Tuning an antibody against a fungal ribonuclease T1

The antibody covers a patch of ribonuclease T1 from Ophiocordycipitaceae made of strands and neighbouring loops. The heavy chain lies over exposed aromatic and arginine side chains, while the light chain reaches loops rich in glycine and polar residues. Every structure and every effect on binding described here comes from computation, not measurement.

Target sequence: MQLTLGPLSLVALISALPAEPVARAGTRCGYTWYYDSAVDAASSVACSYVRRGRGTGNYPHQYKNYEHFQFPGTVPPYYEFPLLASGRIYVHGMAAGPDRVIIAYNHRTRFCQPAGQITHTGANGNHFVACSGTS

Starting antibody variable domains: VH: EVQLVESGGGLVQPGGSLRLSCAASGFTLSEYFMHWVRQAPGKGLEWVASIFLRDGWTSYADSVKGRFTISADTSKNTAYLQMNSLRAEDTAVYYCARHLLVVGAGLGDHPAFDYWGQGTLVTVSS VL: DIQMTQSPSSLSASVGDRVTITCRASQSTYNPAAWYQQKPGKAPKLLIYSDSKLHSGVPSRFSGSRSGTDFTLTISSLQPEDFATYYCQQPNLKPTFGQGTKVEIK

Here is the predicted structure of the unmutated complex.
């Protein structure tokens, strides 16, 4: 068989296969688990709004980071946008819920990037605590 | 059919230890948040601990922090509560409960405990 | 930490009565509430989640609502099987239960 041709081909095919989904591929905000696709979708929409100087309802809006979260590889200003457990993208008229994506937008370079995820769940009043993966 | 079955309760002296088990069937434990809730005789419900295996997150009530440890074994689909340094005030029926899961891009947005076990009695007494 | 103050602690009612139970959170919160029913010697059963949504199999005579920090469970027409103890819950990172309301037959 195949050791000369099959094993190398099988090894290459196995190594080229997508890794199995990591059990932690996503973020936890309170008791809500978000897959990376949901986080990325909300972040992309937030970036689109901020880049165009537009919004929907009260979002996105600037987030001052008074809680002092670490957003590695980013610099302010930061903006928050709702992250909905339903998987829908927030628009005016929806309940915003407790969860947010945070993006960083550089007005000089026009570069926009995800910064993290935060939530009101488990926080006092209208403060935030980090979702998993944000420190 | 979803079932949760607690076991491991019994009589233990103050300062002793006990391990409770919560055997789950009808769902994959690692896909849900799991909780322990206790009820002292004639008293209300008191949350004790929570676990989510997907990211290793745990949380504890202040009254048990440092003494109790929640864990799980995915191969046995079973959650555990290790209780150390037991006190008389830990006497209660201990329930395990599952967090409600809502299908979608996010797995839940409606925190509630939709299935509970029957409970197991822990008595801490001289 | 959020405390849930439930009132009344007990009430007596007749079959057919409208029963209202209130739970107040100690602070403003985005977190929704849940309501549970417990009969003696049995585990709690979920009634209402997300402030007002009925869990599967719960009769429509049960309803939940929220106004600010006040959460309300209503039984529109009490039935014999509804005599039980009811708990509200704020299921945040440290889930907090109210003290319970015992509904007894008059």
């Amino acid at each position: 068989m195949q050791l000369t041709l099959g094993p190398l081909s099988l090894v290459a095919l196995i190594s080229a296969l997508p890794a199995e989904p990591v059990a932690r591929a996503g973020t936890r905000c309170g008791y809500t688990w978000y897959y990376d696709s949901a986080v990325d979708a909300a972040s992309s929409v937030a970036c689109s709004y901020v880049r165009r100087g537009r919004g929907t309802g009260n979002y996105p809006h600037q987030y001052k980071n008074y809680e002092h979260f670490q957003f590695p590889g980013t610099v302010p200003p930061y903006y928050e946008f709702p992250l909905l457990a339903s998987g829908r993208i927030y628009v005016h008229g929806m309940a915003a819920g407790p969860d947010r994506v945070i993006i960083a937008y550089n007005h000089r370079t026009r570069f926009c990037q995800p910064a993290g995820q935060i939530t009101h769940t488990g926080a006092n009043g209208n403060h935030f605590v980090a979702c998993s993966g944000t420190s | 059919e979803v079932q949760l079955v607690e076991s491991g309760g019994g009589l233990v002296q103050p300062g002793g230890s006990l391990r409770l088990s919560c055997a789950a069937s009808g769902f994959t434990l690692s896909e849900y948040f799991m909780h322990w809730v206790r009820q002292a005789p004639g008293k209300g419900l008191e949350w004790v601990a929570s676990i989510f295996l997907r990211d290793g997150w745990t949380s504890y009530a202040d009254s048990v922090k440092g003494r109790f440890t929640i864990s799980a074994d995915t191969s046995k689909n079973t959650a555990y509560l290790q209780m150390n340094s037991l006190r008389a005030e830990d006497t209660a029926v201990y329930y395990c409960a599952r967090h409600l899961l809502v299908v979608g891009a996010g797995l839940g947005d409606h925190p509630a405990f939709d299935y509970w076990g029957q409970g197991t009695l822990v008595t801490v007494s001289s | 930490d959020i405390q849930m103050t439930q009132s009344p602690s007990s009430l007596s009612a007749s079959v057919g009565d409208r029963v209202t139970i209130t739970c107040r959170a100690s602070q403003s919160t985005y977190n929704p509430a849940a309501w549970y029913q417990q009969k003696p010697g049995k585990a709690p059963k979920l009634l209402i989640y997300s402030d007002s949504k009925l869990h599967s199999g719960v009769p429509s005579r049960f309803s939940g609502s929220r106004s600010g920090t006040d959460f309300t469970l209503t039984i529109s027409s009490l039935q014999p099987e509804d005599f039980a103890t009811y708990y509200c819950q704020q299921p945040n990172l440290k889930p907090t239960f109210g003290q319970g309301t015992k509904v007894e037959i008059k």

Heavy-chain residues carry the prefix H: and light-chain residues L:, while unprefixed residues belong to the target. Numbering runs sequentially along each chain rather than following an antibody scheme.

Round 1 combines H:Gly104Asn, L:Gln27Pro and L:Tyr30Leu. In the starting design, H:Gly104 in CDR-H3 grazes Tyr35. In CDR-L1, L:Gln27 rests against Asn124 and hydrogen bonds to the Gly125 backbone, and L:Tyr30 lies against Pro98 and His120. Computed binding goes down, so the starting design stays. The variant cannot be placed reliably on the target, leaving no new contacts to read. Losing the glutamine's amide and the tyrosine's ring may loosen the light chain's hold.

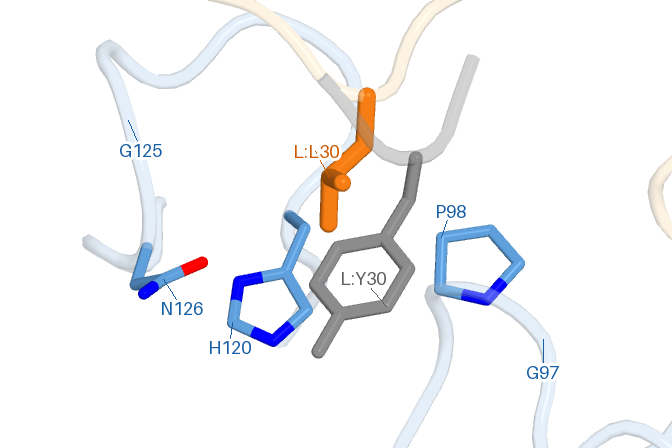
L:Tyr30Leu near Pro98, His120 and Asn126, with the old side chain in gray, the new one in orange and target residues in blue. Here and below, any dashes link polar atoms that lie close in one sampled model; only those that persist from model to model count as bonds in the text.

Round 2 tries H:Arg54His, H:Leu107Val and H:Gly108Leu. H:Arg54 in CDR-H2 makes a backbone hydrogen bond to Arg24 and leans on Trp33. H:Leu107 also meets Trp33, and H:Gly108 brushes Thr32 and Ala85. The variant scores below the starting design and is dropped. Its pose is uncertain, but histidine may lack the reach to cover Trp33, or leucine may crowd the space beside the former glycine.

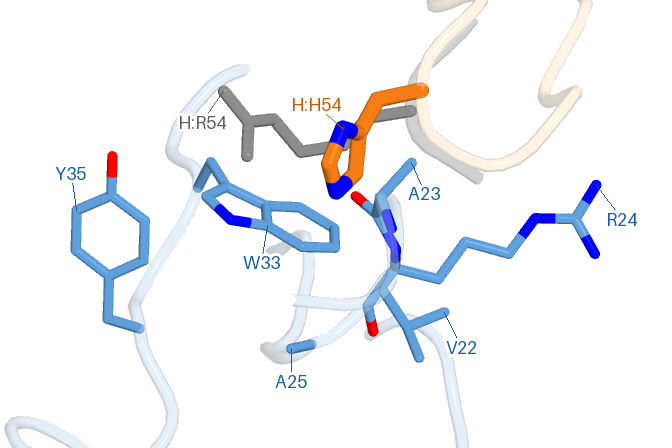
H:Arg54His, laid onto the earlier design's pose, near Arg24, Trp33 and Tyr35.

Round 3 pairs H:Arg54Leu, at the same contact with Arg24 and Trp33, with H:Ala105Gly, where the alanine touches Gly87. The pair is predicted to be strongly deleterious. No dependable pose emerges. Arginine can lay its flat, charged end over an aromatic ring, which leucine cannot imitate, though the two substitutions are not separated here.

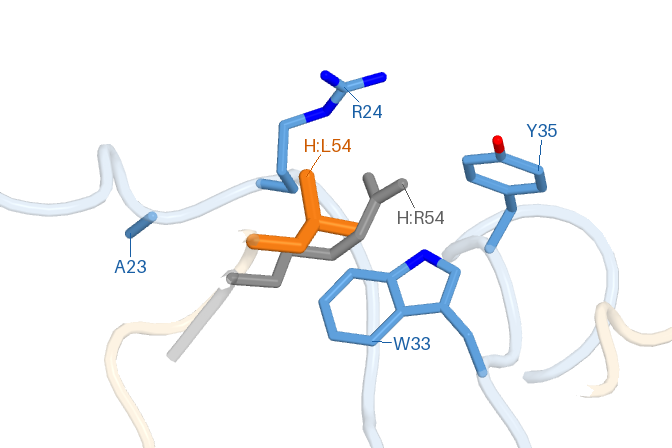
H:Arg54Leu near Ala23, Arg24, Trp33 and Tyr35.

Round 4 introduces H:Asp55Ile, H:Gly106Leu and H:Asp109Glu. H:Asp55 forms a salt bridge with Arg28 and also contacts Arg24 and Trp33. H:Gly106 skims Trp33 and Ala85, and H:Asp109 skims Ala85. Computed binding falls sharply, and the variant is set aside. With no trustworthy complex to inspect, the clearest suspect is the isoleucine, which cannot offer Arg28 an opposite charge.

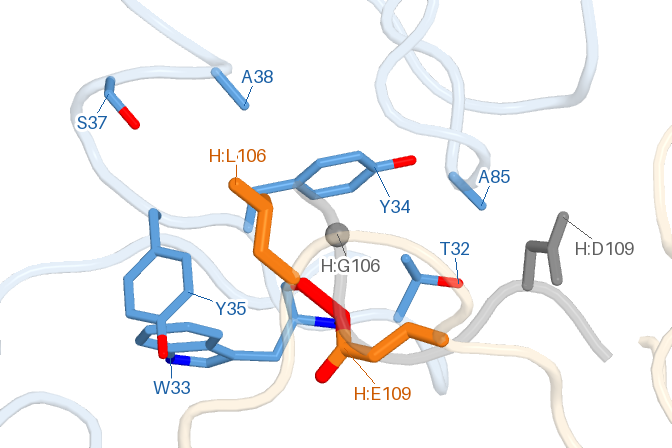
H:Gly106Leu and H:Asp109Glu near Thr32, Trp33, Tyr35 and Ala85.

Round 5 makes H:Ser50Tyr, H:Arg54Lys and L:Tyr30His. The serine in CDR-H2 lies just within reach of Tyr31, the arginine meets Arg24 and Trp33, and the light-chain tyrosine covers Pro98 and His120. By the score, this variant is far inferior to the starting design. Its placement is unresolved. Lysine keeps the charge and histidine keeps a ring, but neither keeps the original shape, and a tyrosine may be too large for the serine's place.

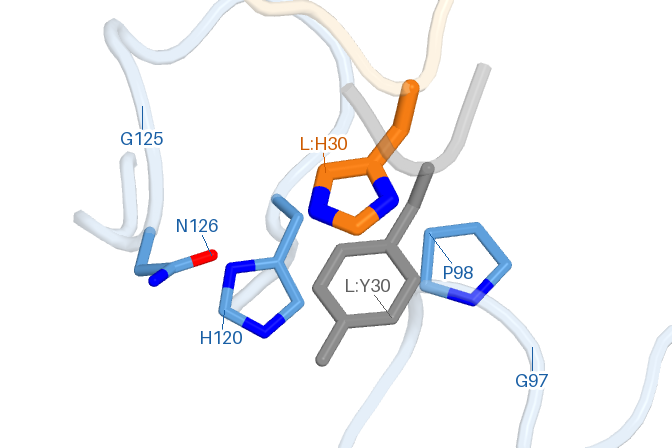
L:Tyr30His near Pro98, His120 and Asn126.

Round 6 brings H:Ser50Arg, H:Trp57Arg and H:Gly108Asn. H:Trp57 in CDR-H2 lies against Arg28 and Tyr31, while the serine lightly touches Tyr31 and the glycine Thr32 and Ala85. The result scores far below the starting design. Again the pose is unreliable. Added positive charge near Arg28 could be repulsive, and the small residues may have little room to grow.

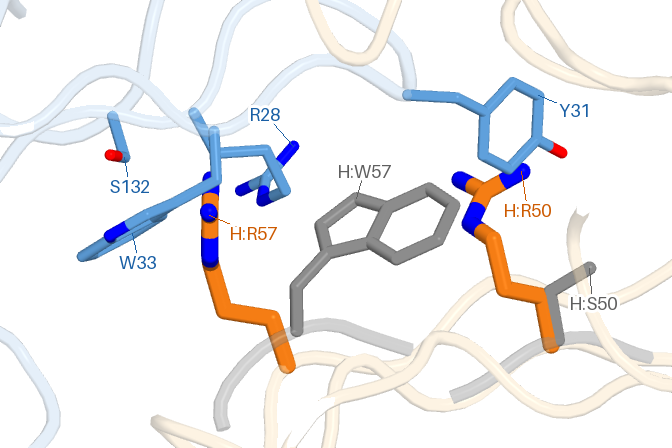
H:Trp57Arg and H:Ser50Arg, laid onto the earlier design's pose, near Arg28, Tyr31 and Trp33.

Round 7 joins H:Arg54Leu to H:Gly108Pro, replacing the arginine beside Arg24 and Trp33 and the glycine near Thr32 and Ala85. Computed binding drops steeply, and the starting design still stands. The variant finds no well-defined position. Besides the loss of arginine, proline restricts the backbone and might keep CDR-H3 from fitting the surface.

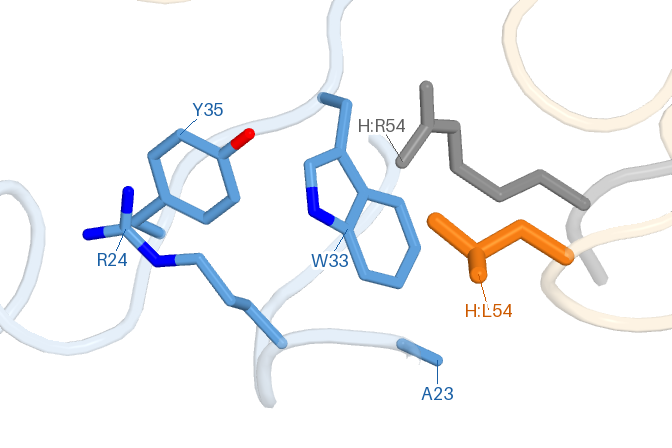
H:Arg54Leu beside Ala23, Arg24, Trp33 and Tyr35.

Round 8 tests H:Trp57Phe, H:Gly106Ala and L:Asn92Asp. The tryptophan contacts Arg28 and Tyr31, the glycine skims Trp33 and Ala85, and L:Asn92 in CDR-L3 makes a backbone hydrogen bond to Tyr31. Computed binding goes up, and all three substitutions are carried forward. H:Phe57 keeps the tryptophan's partners, H:Ala106 has no consistent contact, and L:Asp92 hydrogen bonds to the Gly122 backbone. Elsewhere, H:Ser50 closes on Tyr31, while H:Leu101 meets Thr32 and forms a backbone-to-backbone hydrogen bond with Trp33. The smaller ring may let the loops settle closer, or the aspartate may anchor the light chain, but neither is tested alone.

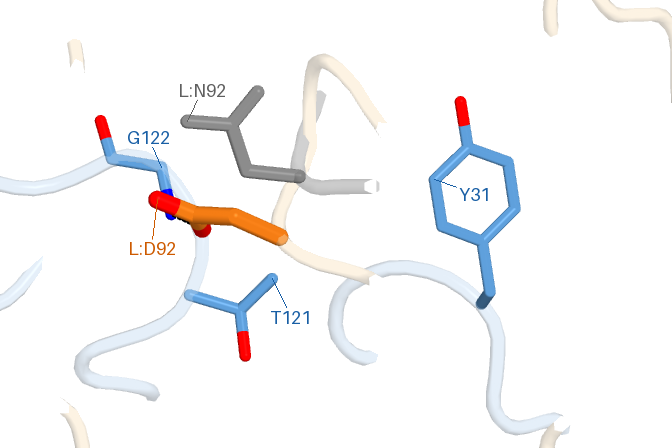
L:Asn92Asp near Tyr31, Thr121 and Gly122.

Round 9 applies H:Arg54Leu, H:Val102Glu and L:Asp92Ala to the best design so far. There the arginine rests on Trp33, H:Val102 in CDR-H3 touches Trp33 and Tyr35, and the aspartate bonds to the Gly122 backbone. The combination is predicted to be highly deleterious and is discarded. No credible pose remains. Alanine cannot make the aspartate's hydrogen bond, glutamate brings a negative charge to an aromatic surface, and the arginine is gone, so any of them could contribute.

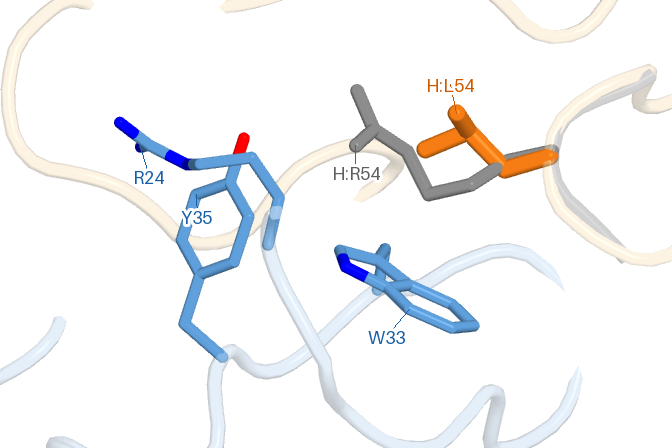
H:Arg54Leu, laid onto the earlier design's pose, near Arg24, Trp33 and Tyr35.

Round 10 combines H:Leu107Val and L:Pro95Ile. The leucine now has no lasting contact with the target, and L:Pro95 in CDR-L3 sits against Tyr31. The variant scores above the best design so far and replaces it. H:Val107 likewise has no lasting contact, and L:Ile95 still meets Tyr31, so the contacts do not explain the gain. Isoleucine may simply fit the ring better. H:Leu107Val was also part of round 2, which shows that a substitution cannot be judged from one combination.

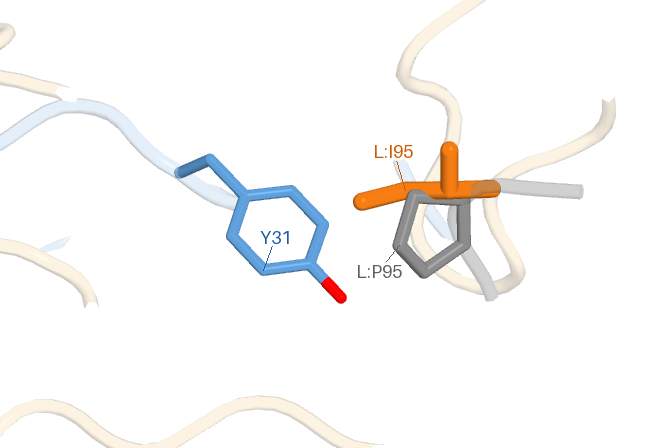
L:Pro95Ile beside Tyr31.

Round 11 makes H:Ala105Gly and H:Asp109Gly in CDR-H3. At this stage the alanine contacts Tyr35, and the aspartate has no regular partner. The pair is predicted to be beneficial, and both are kept. H:Gly105 only brushes Tyr35 and the loop from Ala85 to Gly87, but H:Gly109 forms a backbone-to-backbone hydrogen bond with Tyr31. H:Ala106 gains a similar bond to Ala85 and nestles against it and Tyr34. Contacts from H:Arg54 to Tyr35 and from L:Tyr30 to Gly97 disappear. The glycines probably let the loop bring its backbone closer to the target. Since H:Ala105Gly is retained here, the loss in round 3 may owe more to H:Arg54Leu, although the backgrounds differ.

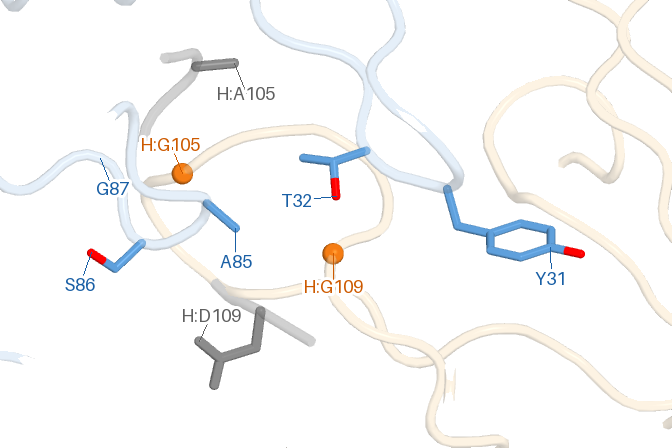
H:Ala105Gly and H:Asp109Gly, with the old binder laid onto the new pose, near Tyr31, Thr32 and Ala85 to Gly87.

Round 12 tries H:Phe33Leu and H:Arg54Lys. H:Phe33 in CDR-H1 lies against Arg28 and Tyr31, and the arginine against Ala23 and Trp33. Computed binding goes down, so neither is adopted. H:Leu33 keeps only Tyr31 and H:Lys54 only Trp33. H:Ala106 loses its bond to Ala85, and new contacts from H:Val102 to Ala85 and from L:Gln27 to the Gly125 backbone do not make up the difference. Both replacements lack the flat groups of the originals, which may suit these aromatic and arginine side chains.

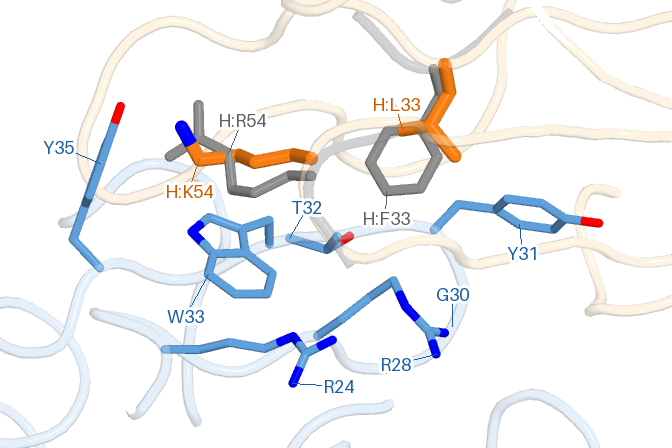
H:Phe33Leu and H:Arg54Lys near Arg24, Arg28, Tyr31 and Trp33.

Round 13 pairs H:Phe52Met with H:Gly109Ala. H:Phe52 in CDR-H2 rests on Trp33, and the glycine holds the backbone bond to Tyr31. This variant is inferior by the score, and the round 11 design stays. H:Met52 still touches Trp33, but H:Ala109 loses the bond and merely grazes Tyr31, Thr32 and Ala85. The bond from H:Ala106 to Ala85 also goes, as does a contact H:Val107 had acquired with Trp33, while L:Tyr30 regains Gly97. Even a methyl group may disturb the loop's close approach, though losing the ring at H:52 could matter too.

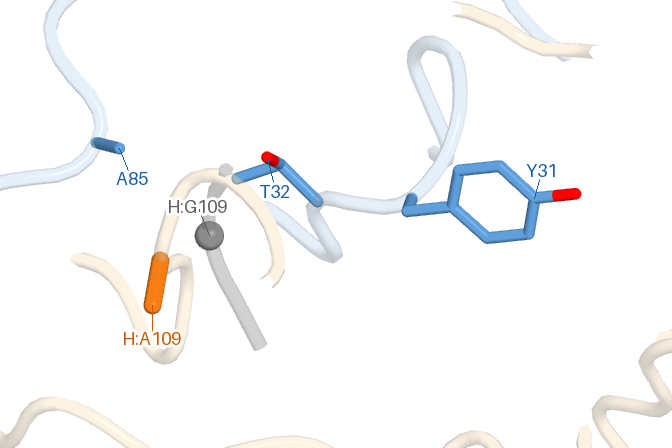
H:Gly109Ala near Tyr31, Thr32 and Ala85.

Round 14 makes H:Val102Ile, H:Ala106Gln and H:Pro111Val, all in CDR-H3. The valine brushes Ala85 and Ser86, the alanine contacts Tyr34 and Ala85 and bonds to the latter's backbone, and the proline touches Tyr31. Computed binding rises, and all three are kept. H:Gln106 stays against Tyr34 and Ala85 but trades the old bond for one to the Tyr35 backbone. H:Ile102 only skims Ser86, and H:Val111 keeps Tyr31. Contacts from H:His110 to Pro98 and from L:Leu93 to Gly30 are lost. The reach of glutamine's amide is a plausible reason for the gain, but it is not isolated.

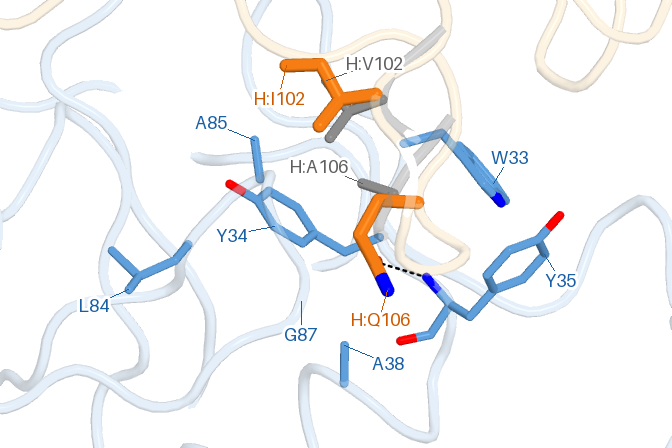
H:Ala106Gln and H:Val102Ile near Tyr34, Tyr35, Ala85 and Gly87.

The round 14 design is the best overall. It scores far above the start, and its interface is predicted with confidence. It carries H:Trp57Phe, H:Val102Ile, H:Ala105Gly, H:Gly106Gln, H:Leu107Val, H:Asp109Gly, H:Pro111Val, L:Asn92Asp and L:Pro95Ile.

Final antibody variable domains: VH: EVQLVESGGGLVQPGGSLRLSCAASGFTLSEYFMHWVRQAPGKGLEWVASIFLRDGFTSYADSVKGRFTISADTSKNTAYLQMNSLRAEDTAVYYCARHLLIVGGQVGGHVAFDYWGQGTLVTVSS VL: DIQMTQSPSSLSASVGDRVTITCRASQSTYNPAAWYQQKPGKAPKLLIYSDSKLHSGVPSRFSGSRSGTDFTLTISSLQPEDFATYYCQQPDLKITFGQGTKVEIK

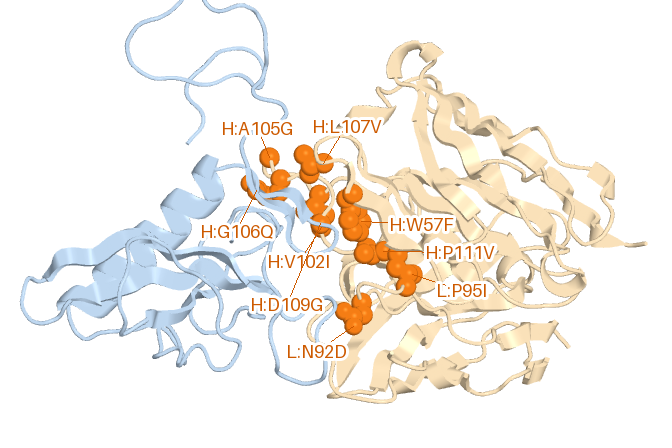
The whole final complex, with the target in pale blue, the antibody in pale orange and side chains that differ from the start as orange spheres.

The predictions favor a binder that surrounds Tyr31 with rings and compact hydrophobic side chains, here H:Phe33, H:His35, H:Phe57, H:His99, H:Val111, L:Leu93 and L:Ile95, with a small serine at H:50. They favor H:Phe52 and H:Arg54 against Trp33, and an acidic residue at H:55 facing Arg28. CDR-H3 does best with its backbone close to the target, H:Gly109 bonding to Tyr31 and H:Val107 to Trp33, while H:Gln106 reaches the Tyr35 backbone. On the light chain, they favor L:Tyr30 over Pro98 and His120, and polar partners for Thr121 and the Gly122 backbone from L:Asn31 and L:Asp92.

The changes to avoid are less certain, because every round alters several residues. Each variant that replaces H:Arg54, L:Tyr30 or H:Gly108 scores lower. So do those that remove the charge at H:55, add arginines near Arg28, take the ring from H:33 or H:52, or restore a side chain to H:Gly109.